# Substitutions in a minibinder against a Bacillales acetyltransferase

The target was an acetyltransferase from Bacillales, possibly a single domain of it.

Target sequence: MRIHSNILSLRKTEEKDLEFVLAAERSEDNRPFIGQWTAEQHRAALHDAGMLHLVIETDMGEPAGYVIVTGLQNANLSVCIQRIVIERKGRGYGKEMLPLLIRWLFRSTPVHRLWLDVREHNVRARHLYETVGFVYEGTLRDCVMTENGFESEHILSILRPEYEAGR

Starting binder: NDNFTPDELEFFDVVPIFFLAYFKSKGADPATFRSEKHDGKLFLYNDDYLLAIDVEGEWEVERR

Co-folded model of the target and the binder:
Amino acid sequence: MRIHSNILSLRKTEEKDLEFVLAAERSEDNRPFIGQWTAEQHRAALHDAGMLHLVIETDMGEPAGYVIVTGLQNANLSVCIQRIVIERKGRGYGKEMLPLLIRWLFRSTPVHRLWLDVREHNVRARHLYETVGFVYEGTLRDCVMTENGFESEHILSILRPEYEAGR
Amino acid sequence: NDNFTPDELEFFDVVPIFFLAYFKSKGADPATFRSEKHDGKLFLYNDDYLLAIDVEGEWEVERR
Repeated sequence: MRIHSNILSLRKTEEKDLEFVLAAERSEDNRPFIGQWTAEQHRAALHDAGMLHLVIETDMGEPAGYVIVTGLQNANLSVCIQRIVIERKGRGYGKEMLPLLIRWLFRSTPVHRLWLDVREHNVRARHLYETVGFVYEGTLRDCVMTENGFESEHILSILRPEYEAGR
Repeated sequence: NDNFTPDELEFFDVVPIFFLAYFKSKGADPATFRSEKHDGKLFLYNDDYLLAIDVEGEWEVERR
């Protein structure tokens, strides 16, 4: 299964990709902004029917990042983009990937509410999410304990009527 | 299977699972659904509902 544009594709993550996935999420550019999973947690997600674990590939077939989608069996039709990791930042891969994934989820699934969270201090990611159509809906106060203390997360979402209106 | 690629077959193995949750939200029993692949599409159906979805992800639900 592949989700294509002229520039990027998303494909299902395979066992052979897990070394790249772990290295990407542990990098200094990503670690402060995202959760960390063990290899076993990532491997379990590859086989979970309610999840999609996808590698972001360039048009040259190079891995550029990964994404985890959860809640695909949620009876309230509420789907979460749980993690987005870009290996090489500043190249526009997030800006190219996100519209592609959003379109695929609304076109290929019955999703009503597509949502994500973002660390309060991750202003760049929040700006990107708002640019591609996510709407701020609230802040979860001190919901994450990190090695540097407690952090809050913003919740943003797109509803199907909003997606359809901007289509 | 009407000469679907491996990627298209994987799509048809994954995506119907998401639509079973949708039908459950409408009060349908997921266990009553059957599926068939023909004419470039997956058909997921029971006595009350028919989903048709193509390899591009275009889908339509009909109440029967």

All structures and binding effects here were computed, and only experiments could confirm them.

## Step 1: Phe18→Leu and Glu58→Lys

With Phe18→Leu and Glu58→Lys, the binder lost predicted strength against its parent, the best design so far. In the parent, Phe18 on the first helix packed against target Leu52, Leu72 and Thr109, while Glu58 on the fourth strand formed a salt bridge with target Arg107. The variant could not be placed confidently; a smaller hydrophobic side chain, charge repulsion or both may have contributed.

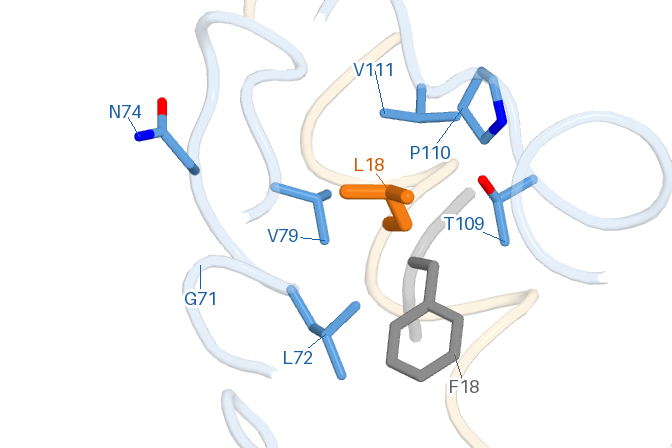
Phe18→Leu near target Leu72, Val79 and Thr109, with the old side chain gray, the new one orange and target residues blue. Throughout, dashed lines are the polar contacts of just the one model drawn; the description keeps to bonds found in a majority of the models.

## Step 2: Ile53→Asn

Ile53→Asn left the predicted advantage with the parent. Ile53, on the binder's third strand, only grazed target Ser108, so its contacts did little to explain why the variant lacked a reliable pose.

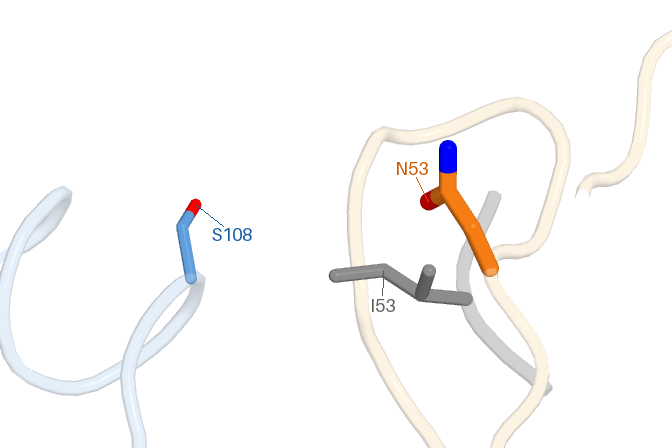
Ile53→Asn beside target Ser108, with the variant overlaid on the parent's pose.

## Step 3: Glu10→Val and Val15→Phe

The modelled interaction suffered with Glu10→Val and Val15→Phe. On the binder's helix, Glu10 had hydrogen-bonded to the backbone of target Met1 and touched Lys12, while Val15 rested on target Trp104 and Ser108. The variant's placement was uncertain. Valine's side chain cannot hydrogen-bond, and phenylalanine may have been too bulky.

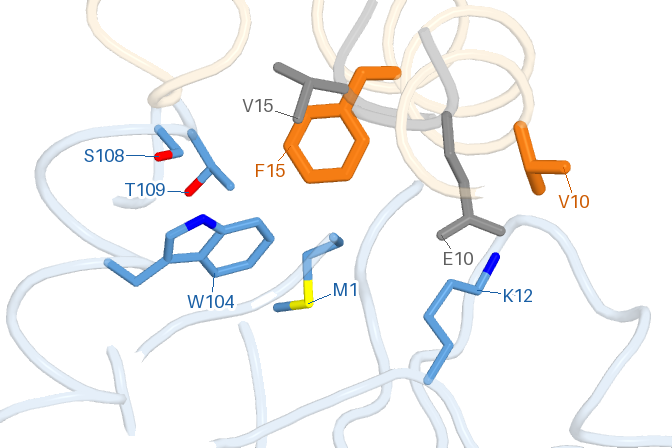
Glu10→Val and Val15→Phe with target Met1, Lys12, Trp104 and Ser108.

## Step 4: Glu10→Gln

The Glu10→Gln variant roughly kept the predicted strength of the parent, which was retained. Glutamine preserved the hydrogen bond to target Met1 and the packing against Met1 and Lys12, suggesting that the negative charge was dispensable.

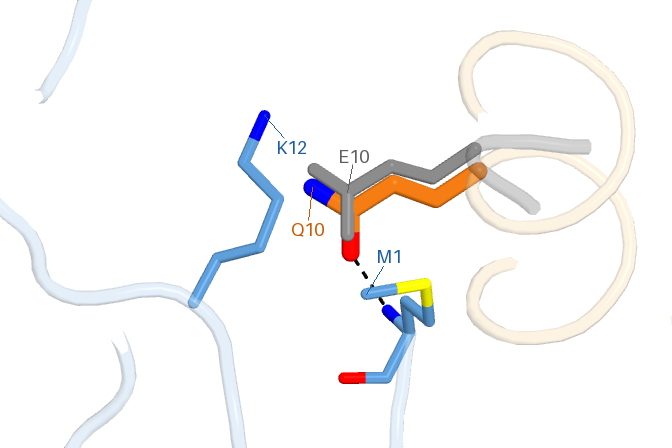
Glu10→Gln beside target Met1 and Lys12.

## Step 5: Asp7→Thr

For Asp7→Thr, computed binding favored the parent. Asp7, early in the binder's helix, had hydrogen-bonded to the backbone of target Met1 and lain against Arg2. No dependable pose emerged with threonine, whose neutral, branched side chain may have suited this spot less well.

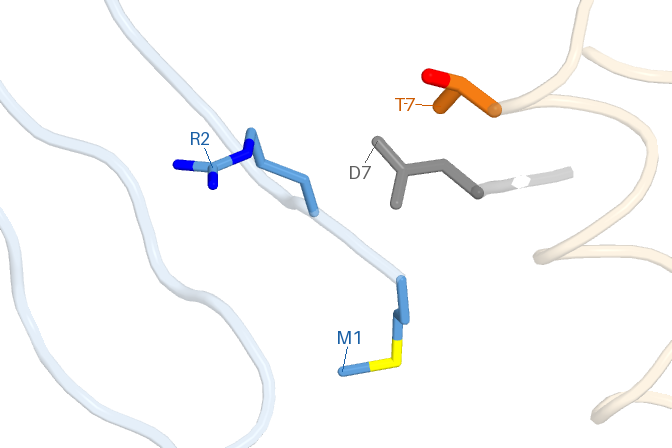
Asp7→Thr beside target Met1 and Arg2.

## Step 6: Trp59→Thr

Trp59→Thr weakened the predicted interaction. From the binder's fourth strand, Trp59 had hydrogen-bonded to the backbone of target Arg107. The variant's contacts were unresolved, but threonine may have been too short to replace the indole ring.

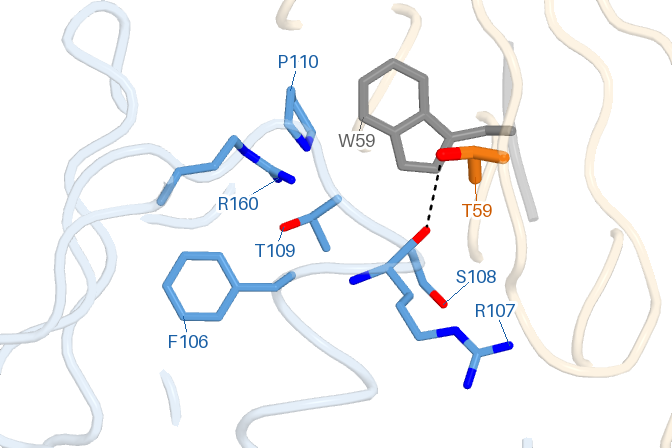
Trp59→Thr near target Phe106, Arg107 and Ser108.

## Step 7: Phe18→Leu and Phe19→Met

Together, Phe18→Leu and Phe19→Met cost predicted strength relative to the parent. These neighboring binder rings had covered target Leu52, Leu72 and the stretch from Ser108 to Pro110. Although both replacements were hydrophobic, no trustworthy pose resulted, hinting that aromatic shape mattered at one or both positions.

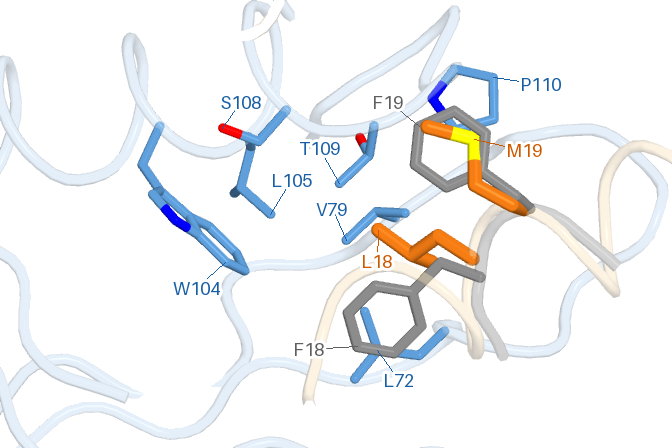
Phe18→Leu and Phe19→Met near target Leu72, Thr109 and Pro110.

## Step 8: Phe19→Gly

Against Phe19→Gly, the parent held the advantage in modelled binding. Binder Phe19 had lain across target Ser108, Thr109 and Pro110, whereas the variant found no clear position. Glycine removed the side chain and may also have loosened the helix.

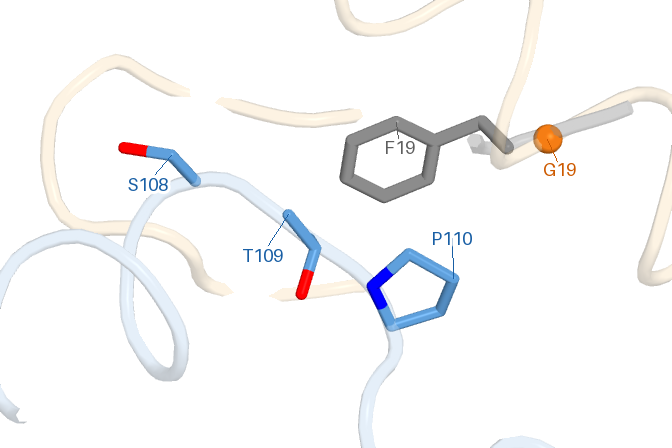
Phe19→Gly beside target Ser108, Thr109 and Pro110.

## Step 9: Phe19→Thr

The computed interaction also suffered with Phe19→Thr. Its geometry was uncertain, but small, polar threonine probably could not cover the surface around target Pro110 as the ring had.

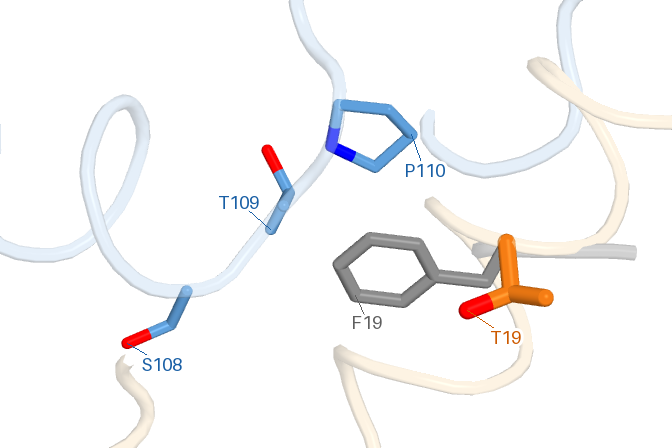
Phe19→Thr overlaid on the parent's pose, with target Ser108, Thr109 and Pro110.

## Step 10: Val15→Thr

The Val15→Thr variant was predicted to bind more weakly than the parent. Binder Val15 had nestled against target Trp104 and Ser108, and the variant gave no reliable arrangement. Threonine has nearly valine's shape, so the cost may have come from placing a hydroxyl against the target's aromatic ring.

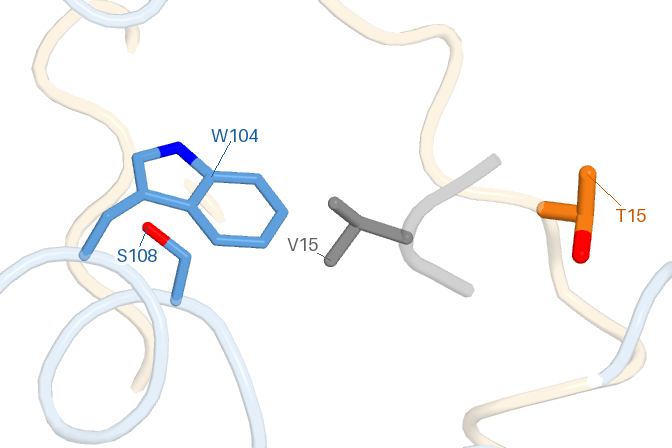
Val15→Thr overlaid on the parent's pose, with target Trp104 and Ser108.

## Step 11: Ser25→Ile and Glu58→Gln

With Ser25→Ile and Glu58→Gln, the predicted advantage went to the parent, still the starting design. Ser25 on the binder's helix had only brushed target Ala75, while Glu58 paired with target Arg107. Neutralizing that salt bridge was a plausible cause, but the variant's pose was uncertain and neither substitution was tested alone.

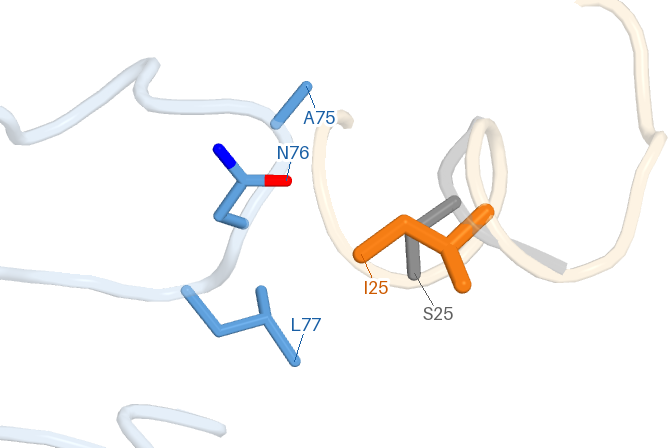
Ser25→Ile near target Ala75, Asn76 and Leu77.

## Step 12: Lys24→Arg

The predicted interaction benefited greatly from Lys24→Arg, and this variant became the parent. Lys24 on the binder's helix had made no lasting target contact, whereas arginine hydrogen-bonded to the backbone of target Gln73. The charge was unchanged, so arginine's reach and additional hydrogen-bond donors probably helped.

Contacts also shifted elsewhere. Binder Asp7 gained a backbone-to-backbone hydrogen bond with target Met1 and a salt bridge with target Arg2. Binder Val14 replaced Phe18 against target Leu52, and binder Phe19 left target Ser108.

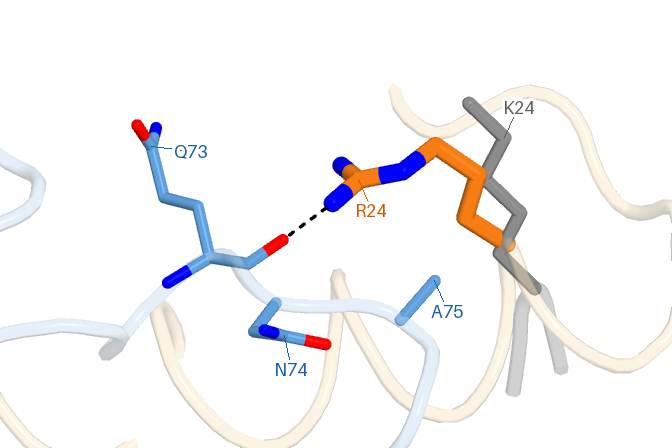
Lys24→Arg beside target Gln73, Asn74 and Ala75.

## Step 13: Ile17→Leu and Glu58→Gln

The variant with Ile17→Leu and Glu58→Gln lost much predicted strength against the new parent. Ile17 on the binder's helix had packed against target Ala49 and Leu72, and the variant could not be positioned reliably. Either leucine's different branching or the missing charge opposite target Arg107 could have been responsible.

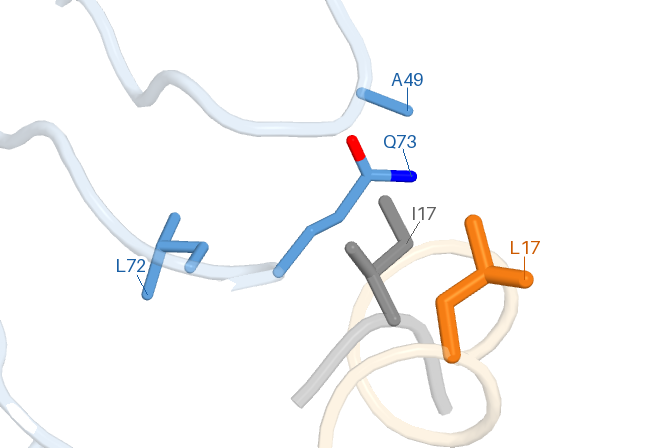
Ile17→Leu near target Ala49, Leu72 and Gln73.

## Step 14: Ile17→Arg

For Ile17→Arg, computed binding strongly favored the parent. Arginine still touched target Ala49 and made a backbone hydrogen bond with Gln73, but it gave up Leu72 and brought positive charge near target Lys12. Binder Trp59 gained contact with target Thr109, while binder Val14 lost target Leu52 and binder Phe18 lost target Val79 and Leu105. Repulsion and poorer hydrophobic packing probably outweighed the gains.

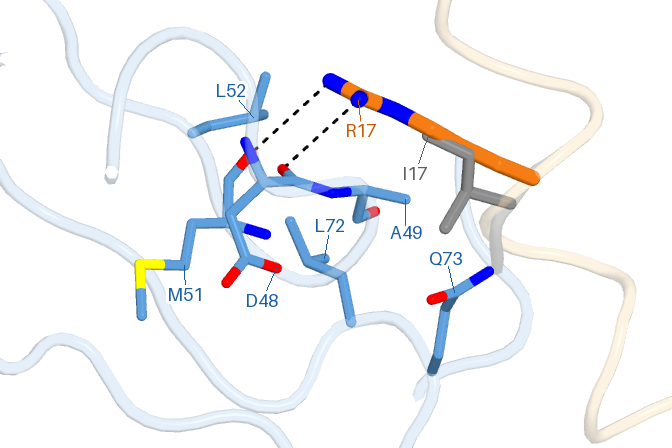
Ile17→Arg near target Ala49, Leu52, Leu72 and Gln73.

## Step 15: Ala21→Glu and Tyr22→Glu

The modelled interaction suffered severely with Ala21→Glu and Tyr22→Glu. On the binder's helix, Ala21 had sat against target Gln73, and Tyr22 against target Leu77 and Pro110. No convincing pose emerged, perhaps because charged groups are costly to bury against uncharged surfaces.

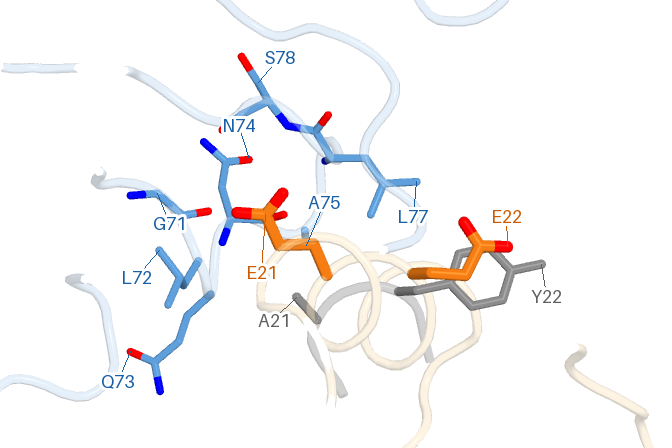
Ala21→Glu and Tyr22→Glu overlaid on the parent's pose, near target Gln73 and Leu77.

## Step 16: Phe19→Trp and Glu60→Thr

With Phe19→Trp and Glu60→Thr, the binder gained predicted strength, and both substitutions were carried forward. Tryptophan kept the packing against target Thr109 and Pro110 and added a hydrogen bond to the backbone of Ser108. Binder Ile53 also settled against target Ser108. In exchange, binder Glu10 lost its hydrogen bond to target Met1, and binder Phe18 and Trp59 left target Pro110 and Ser108, respectively.

Position 60, on the binder's fourth strand, made no consistent target contact before or after. Tryptophan, an aromatic that can donate a hydrogen bond, was thus the likelier contributor, though its effect was not isolated.

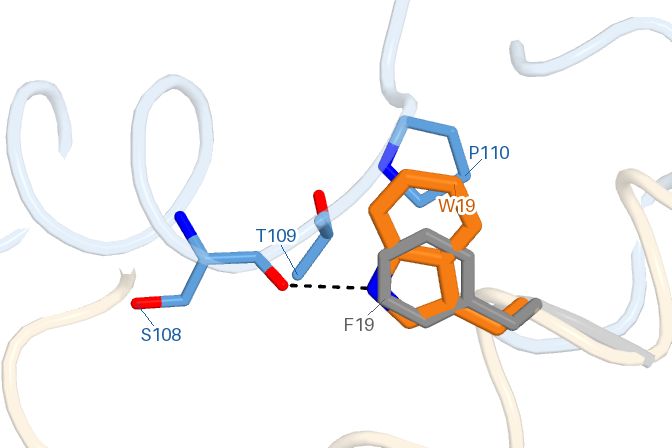
Phe19→Trp beside target Ser108, Thr109 and Pro110.

## Step 17: Pro16→Ala

Pro16→Ala had the advantage in predicted binding and became the parent. Neither residue steadily touched the target, but binder Glu10 recovered its hydrogen bond to target Met1. Proline interrupts helical hydrogen bonding, so alanine may have helped indirectly by making the helix more regular.

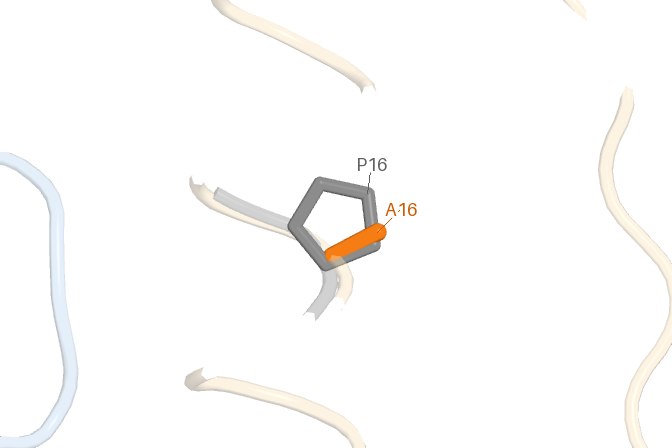
Pro16→Ala, with no target residue close enough to be drawn.

## Step 18: Phe11→Leu

The computed interaction was essentially unaffected by Phe11→Leu, and the parent was retained. Phe11 on the binder's helix had touched target Trp104 and Ser108; leucine touched Met1 and Trp104, while binder Val15 lost contact with target Trp104. A smaller hydrophobic side chain apparently sufficed here.

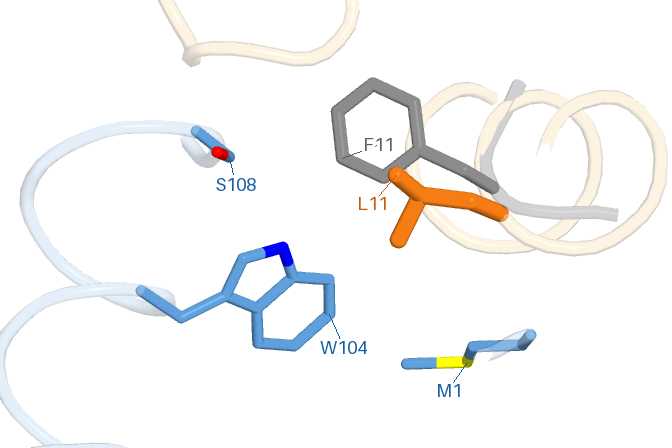
Phe11→Leu near target Met1, Trp104 and Ser108.

## The design with Pro16→Ala, Phe19→Trp, Lys24→Arg and Glu60→Thr

The best design came from step 17. Its interface was modelled with confidence, and its predicted binding was far better than that of the starting design.

Final binder: NDNFTPDELEFFDVVAIFWLAYFRSKGADPATFRSEKHDGKLFLYNDDYLLAIDVEGEWTVERR

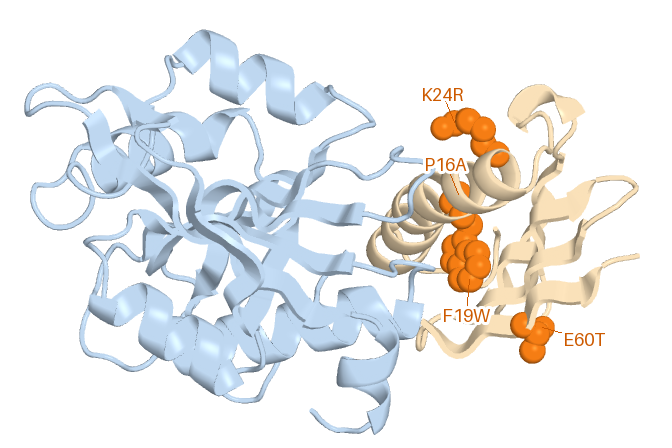
The final complex, with the target pale blue, the binder pale orange and the substituted side chains as orange spheres.

## What this target wants from a binder

The predictions favored a helix with a hydrophobic face. Binder Phe11 and Val15 met target Trp104, Val14 met target Met1 and Leu52, and Ile17 met target Ala49 and Leu72. Binder Phe18 sat among target Leu72, Val79, Trp104, Leu105 and Thr109, while Ala21 touched target Gln73 and Tyr22 covered target Leu77 and Pro110. Binder position 11 accepted leucine, whereas position 19 did best with a large aromatic, with tryptophan also bonding to the backbone of target Ser108.

Around this face, the favored binders carried polar contacts: Asp7 and either glutamate or glutamine at position 10 toward target Met1, and Glu58 and Trp59 toward target Arg107. Alanine was preferred to proline at position 16, and arginine to lysine at 24, although arginine's hydrogen bond was not among the final design's contacts.

The predictions argued against threonine at binder positions 7, 15, 19 and 59, glycine at 19, arginine at 17 and asparagine at 53. Shrinking Phe18, removing the negative charge of Glu58 and placing acids at 21 and 22 also looked unfavorable, but these were tried only in paired substitutions.